# Designing a minibinder for a Weeksella response regulator

How do you cover a greasy protein surface while also satisfying the polar backbone of a strand beside it? That is the problem at this site on a response regulator from Weeksella, where the sequence may represent a single domain. All structures and binding effects here are predictions from modelled interfaces, not measurements.

Target sequence: MQILVVEDDKRISDFLTKGLEENGYLVTLCKTAEEVIENYLDLQWDLFIVDVMLPGIDGRQLVQTLRYKKITAPILMLSALNTV

Starting 70-residue binder: PPPGLLLELPVLPSDGGDAEVARVRFVSPDRLTPEEYRHQSRFMTDLVAAMIAGDDAEVRRVVDEFERSQ

The binder meets the target mainly through two strands and a helix. Each mutant is made from the best design so far, which I call the reference.

## P2H, L5E and E8Q

Here's the takeaway for P2H, L5E and E8Q: predicted binding holds steady. In the binder's first strand, Leu5 contacts target Ile12, Leu78 and Ser79, while Glu8 pairs with target Met77 and forms a salt bridge to Arg60. Neither replacement finds a lasting partner, nor does His2 in the preceding loop, and the pose shifts. The contacts don't explain why these losses are tolerated. The starting design remains the reference.

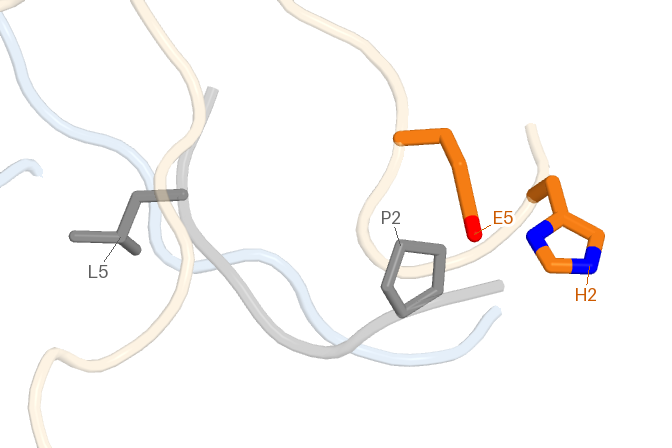
L5E and P2H, with the old binder overlaid on the new pose, old side chains gray and new ones orange; target residues, blue in close-ups, are too distant to appear. Here and below, any dashes link polar atoms that lie close in one sampled model; the text goes by what most predictions agree on, which may be fewer bonds.

## P10R, S14P and A49D

For the P10R, S14P and A49D mutant, the interface is predicted to bind better. Binder Pro10 rests against target Ile75, whereas Arg10 pairs its backbone with target Met77. The strand register slides, moving binder Glu8 to target Ser79 and binder Leu6 to target Leu81. Proline lacks a backbone NH, so removing it plausibly allows this pairing.

Meanwhile, the binder's loop gains contact with target Thr72 through Pro14, and its helix hydrogen-bonds to target Tyr25 through Asp49. No single mutation can take the credit, and all three carry forward.

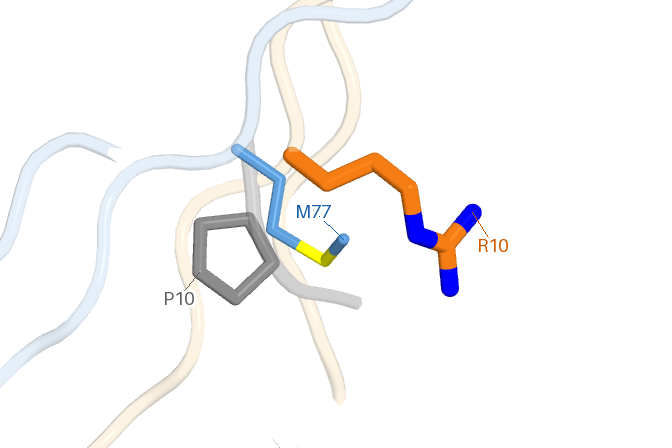
P10R beside target Met77, with the old binder overlaid on the new pose.

## L5V

Following L5V, the binder is expected to bind as strongly as before. The shorter valine only grazes target Ala80, where leucine sits snugly, suggesting that this contact contributes little. Leu5 stays.

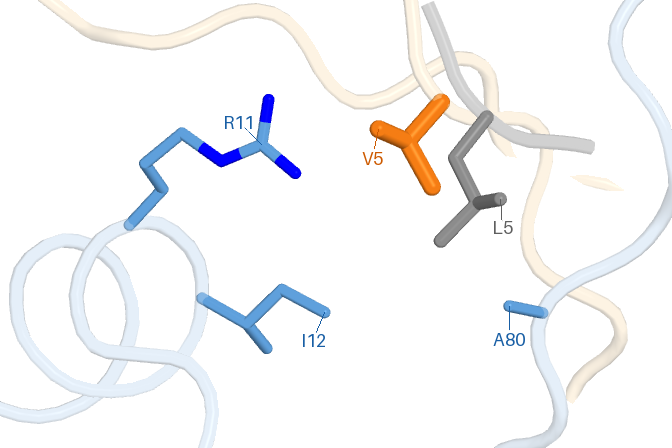
L5V with target Arg11, Ile12 and Ala80.

## L5F, E8D and P14A

With L5F, E8D and P14A in place, the binder matches the reference in predicted binding. Its Phe5 reaches target Arg11, Ile12 and Phe15, its Asp8 keeps the backbone bond to target Ser79, and its Ala14 loosens from target Thr72. Binder Tyr37 and Gln40 lose target Phe15, so gains and losses may cancel. None is kept.

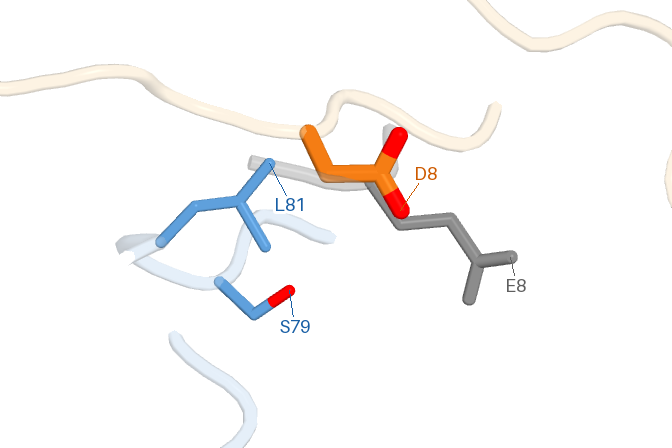
E8D with target Ser79 and Leu81.

## M51Y

The takeaway for M51Y is that predicted binding deteriorates. Met51, on the binder's helix, nestles among target Leu47, Pro74, Ile75 and Leu76. Tyrosine adds a hydrogen bond to the Ile75 backbone but loses Leu76. A rigid ring with a polar tip probably fits this nonpolar patch less well than a flexible chain. Met51 stays.

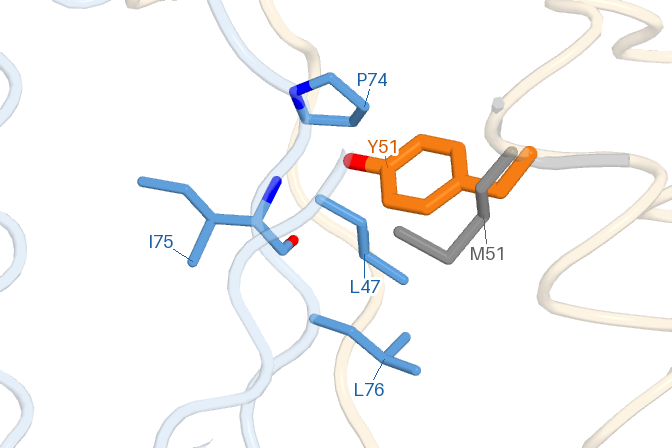
M51Y among target Leu47, Pro74, Ile75 and Leu76.

## L6R

For the L6R mutant, the modelled interface binds no differently. Arginine keeps leucine's backbone bond to target Leu81 and also reaches target Thr83. The backbone seems to matter more than the side chain here, and the reference stands.

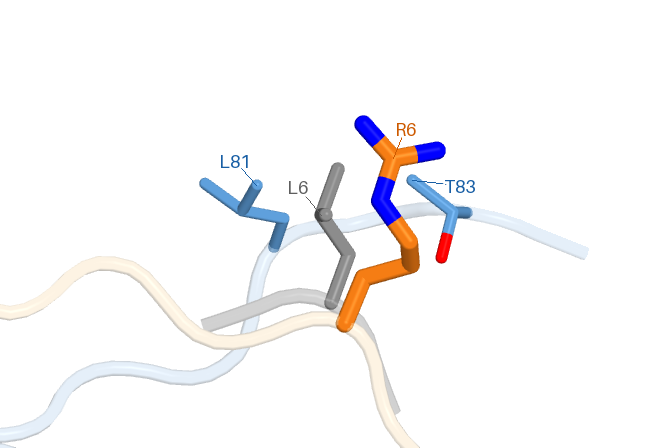
L6R with target Leu81 and Thr83.

## R10Y, L12V and P13E

Following R10Y, L12V and P13E, computed binding is as strong as before. At the end of the first strand and into the loop, these positions keep their backbone bonds to target Met77, Ile75 and Arg67, respectively. Binder Tyr10 adds packing against Met77, and binder Val12 reaches target Val63, without net benefit. The mutations are dropped.

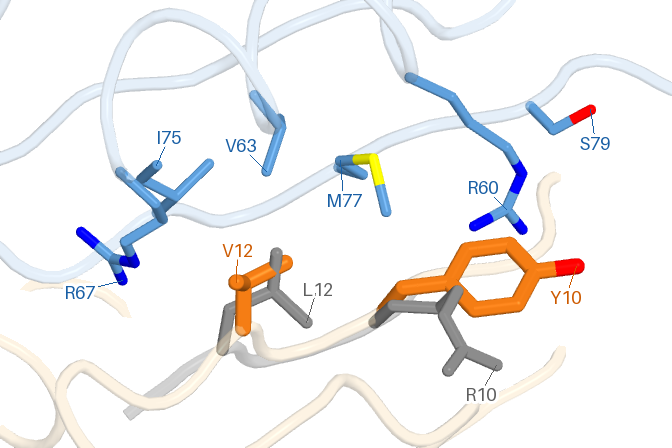
L12V and R10Y with target Arg60, Val63, Arg67, Ile75, Met77 and Ser79.

## L7V

With L7V in place, the binder is predicted to match the reference. Its first strand gives up leucine's contact with target Ala80, and valine merely brushes target Ser79. That packing appears dispensable, though Leu7 stays.

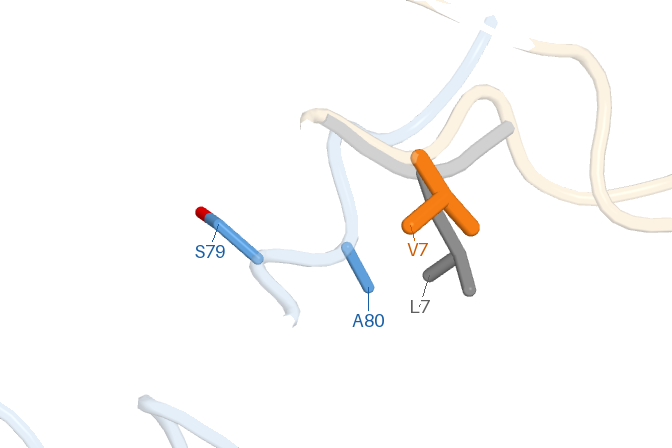
L7V near target Ser79 and Ala80.

## P2G, L7A and Q40M

Here's the takeaway for P2G, L7A and Q40M: modelled binding holds steady. Binder position 2 still has no stable partner, and Ala7 only skims the target strand. On the binder's helix, Met40 lies against target Phe15, as glutamine does. Individual effects could be hidden in the combination, which is not kept.

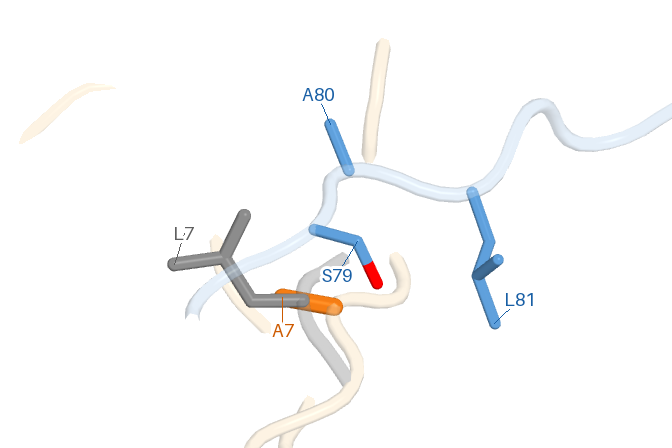
L7A near target Ser79, Ala80 and Leu81.

## Q40L

For the Q40L mutant, the interface is predicted to bind far better. Both side chains touch target Phe15, but leucine offers the ring a branched hydrocarbon in place of an amide that is costly to strip of water. Binder Leu7 also gains target Ile12 and Leu78, while binder Phe26 loses Phe15.

Better hydrophobic packing is the likely reason. Shape may count too, since methionine brings no net gain, albeit alongside other mutations. Q40L joins the reference.

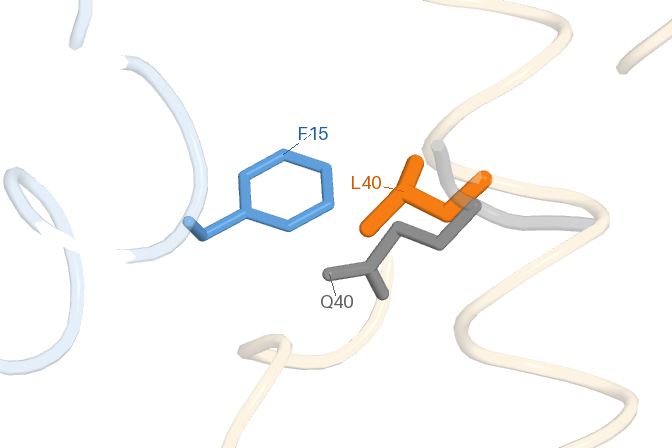
Q40L against target Phe15.

## L7N

Following L7N, the binder is expected to hold the target as strongly as before. Leucine's packing with target Ile12, Leu78 and Ala80 fades to glancing contact. Binder Phe26 and Pro29 pick up Leu78 and Ile12, respectively, which may compensate. The reference is unchanged.

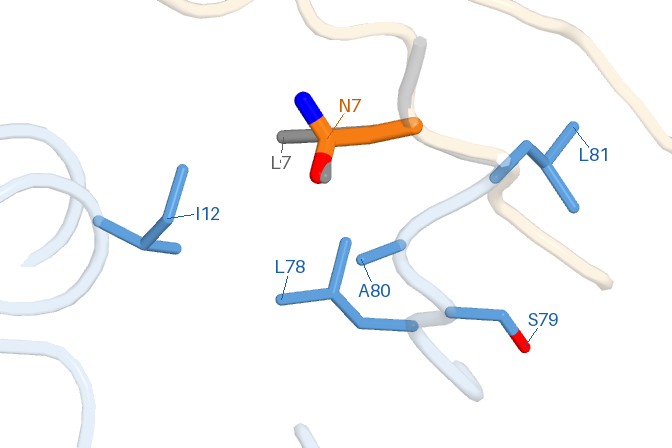
L7N with target Ile12, Leu78, Ser79, Ala80 and Leu81.

## S28F

With S28F in place, the binder outperforms the reference in predicted binding. Ser28, in its second strand, has no lasting target contact, whereas phenylalanine reaches target Arg11, Ile12 and Phe15. The ring probably buries helix surface that serine is too small to cover. Backbone pairing also extends, joining binder Gly4 to target Val84 and binder Leu6 to target Asn82. S28F carries forward.

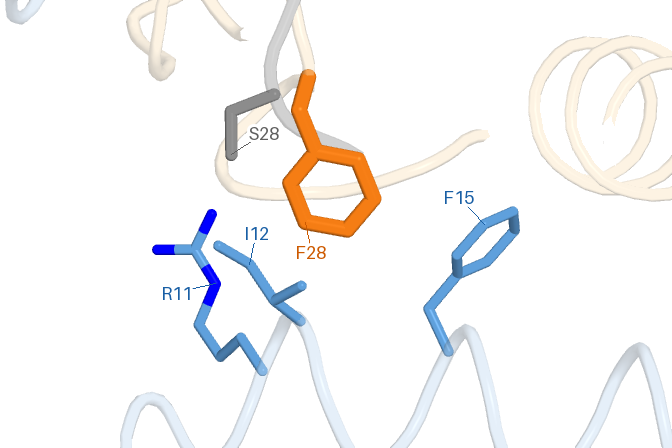
S28F with target Arg11, Ile12 and Phe15.

## L6M

The takeaway for L6M is that predicted binding holds steady. Methionine preserves the backbone bonds to target Leu81 and Asn82 while trading packing with Asn82 for Val84. As with arginine, side-chain identity seems secondary. Leu6 stays.

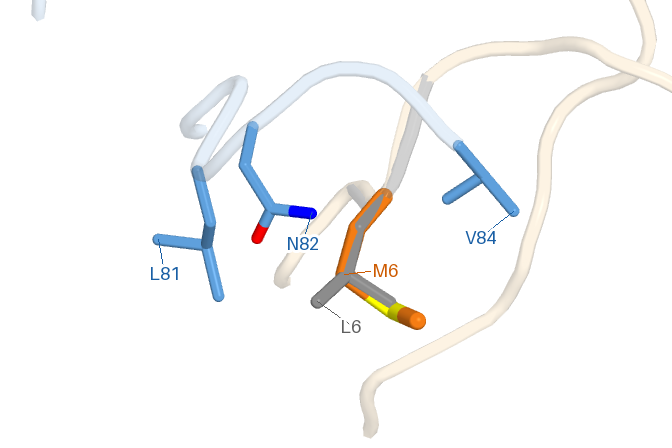
L6M with target Leu81, Asn82 and Val84.

## L5Q, D49Q and I52P

For the L5Q, D49Q and I52P mutant, the computed interface binds no differently. Binder Gln5 settles against target Ala80, and Gln49 keeps the hydrogen bond to target Tyr25, so that bond apparently needs no charge. Binder Ile52 contacts target Met1, Tyr25, Asp46 and Leu47, but proline retains only Met1. Why this loss, from a residue that also tends to disrupt helices, is tolerated remains unclear. None carries forward.

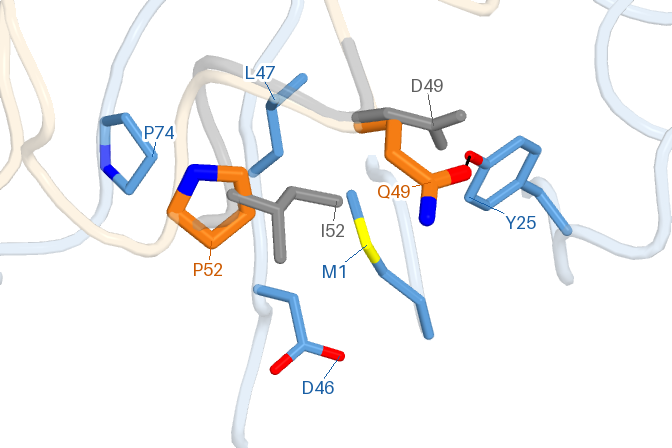
I52P and D49Q with target Met1, Tyr25, Asp46, Leu47 and Pro74.

## R10L

Following R10L, predicted binding is as strong as before. Leucine pairs with the target Met77 backbone just as arginine and tyrosine do, supporting the idea that this position needs an available backbone NH more than a charge. Arg10 stays.

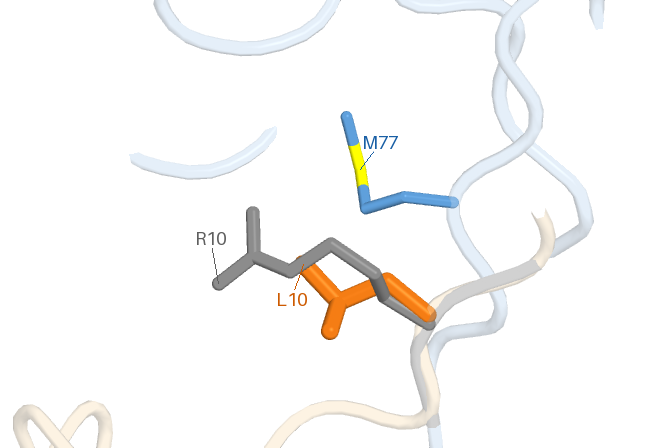
R10L beside target Met77.

## M51L

With M51L in place, the binder is predicted to match the reference. Leucine loses target Ile75 but keeps Leu47, Pro74 and, unlike tyrosine, Leu76. This suggests that a medium-sized nonpolar chain reaching Leu76 is enough. The reference keeps methionine.

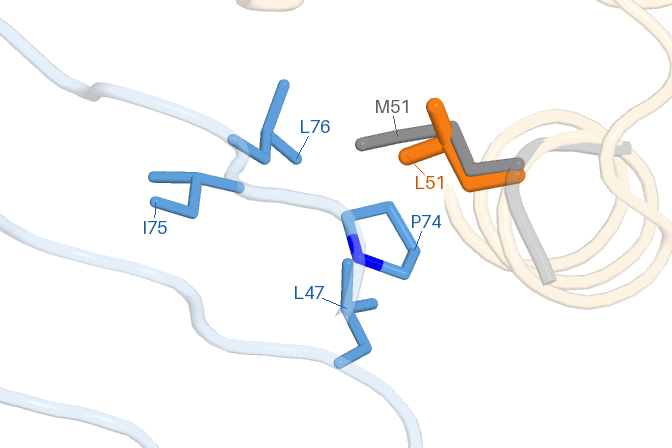
M51L among target Leu47, Pro74, Ile75 and Leu76.

## P14S, F28S and L40Q

Here's the takeaway for P14S, F28S and L40Q: predicted binding deteriorates. All three restore starting residues. Binder Ser14 touches target Pro74 but lacks proline's backbone bond to target Arg67. Binder Ser28 abandons target Arg11, Ile12 and Phe15, and Gln40 returns an amide to the Phe15 ring. The decline fits the earlier single mutations at 28 and 40, though it can't be divided among the three. The reference stands.

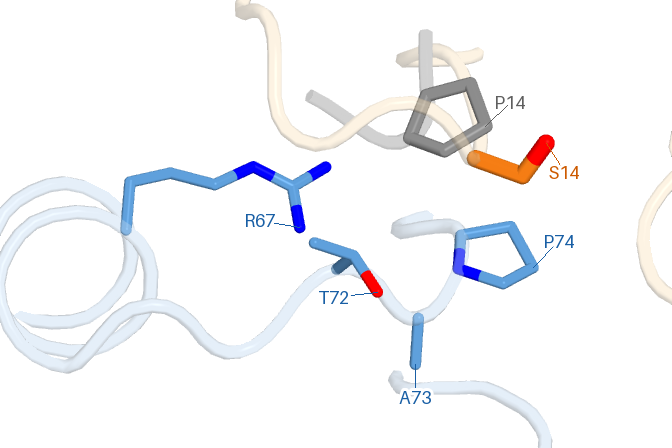
P14S with target Arg67, Thr72, Ala73 and Pro74.

## What this target wants from a binder

The best design carries P10R, S14P, S28F, Q40L and A49D. It has a confidently modelled interface and is predicted to bind far better than the start.

Final sequence: PPPGLLLELRVLPPDGGDAEVARVRFVFPDRLTPEEYRHLSRFMTDLVDAMIAGDDAEVRRVVDEFERSQ

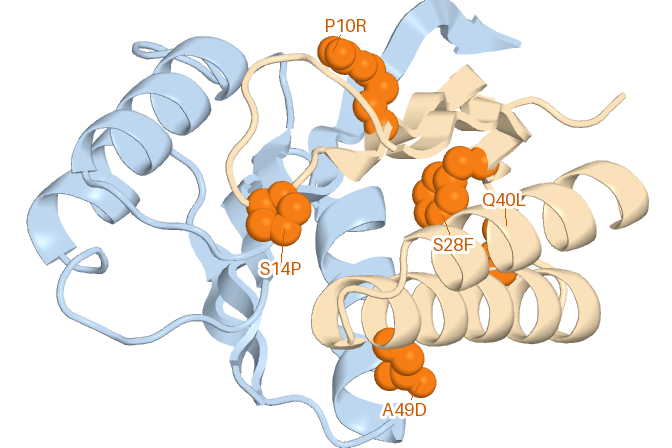
The final complex, with the target pale blue, the binder pale orange and side chains that differ from the start as orange spheres.

The predictions most clearly favor hydrophobic cover for the target helix around Ile12 and Phe15, supplied by leucine at binder position 40 and phenylalanine at 28. They also favor a strand paired along target Ile75 to Val84, through binder positions 4, 6, 8, 10 and 12. Side chains along that strand are fairly permissive, and extra contacts there bring no evident gain.

On the binder's helix, the predictions favor methionine or leucine at 51, facing target Leu47 and Leu76, while either aspartate or glutamine at 49 can hydrogen-bond to target Tyr25. They argue against tyrosine at 51, a return to polar serine at 28 or glutamine at 40 and, less certainly, proline at 10.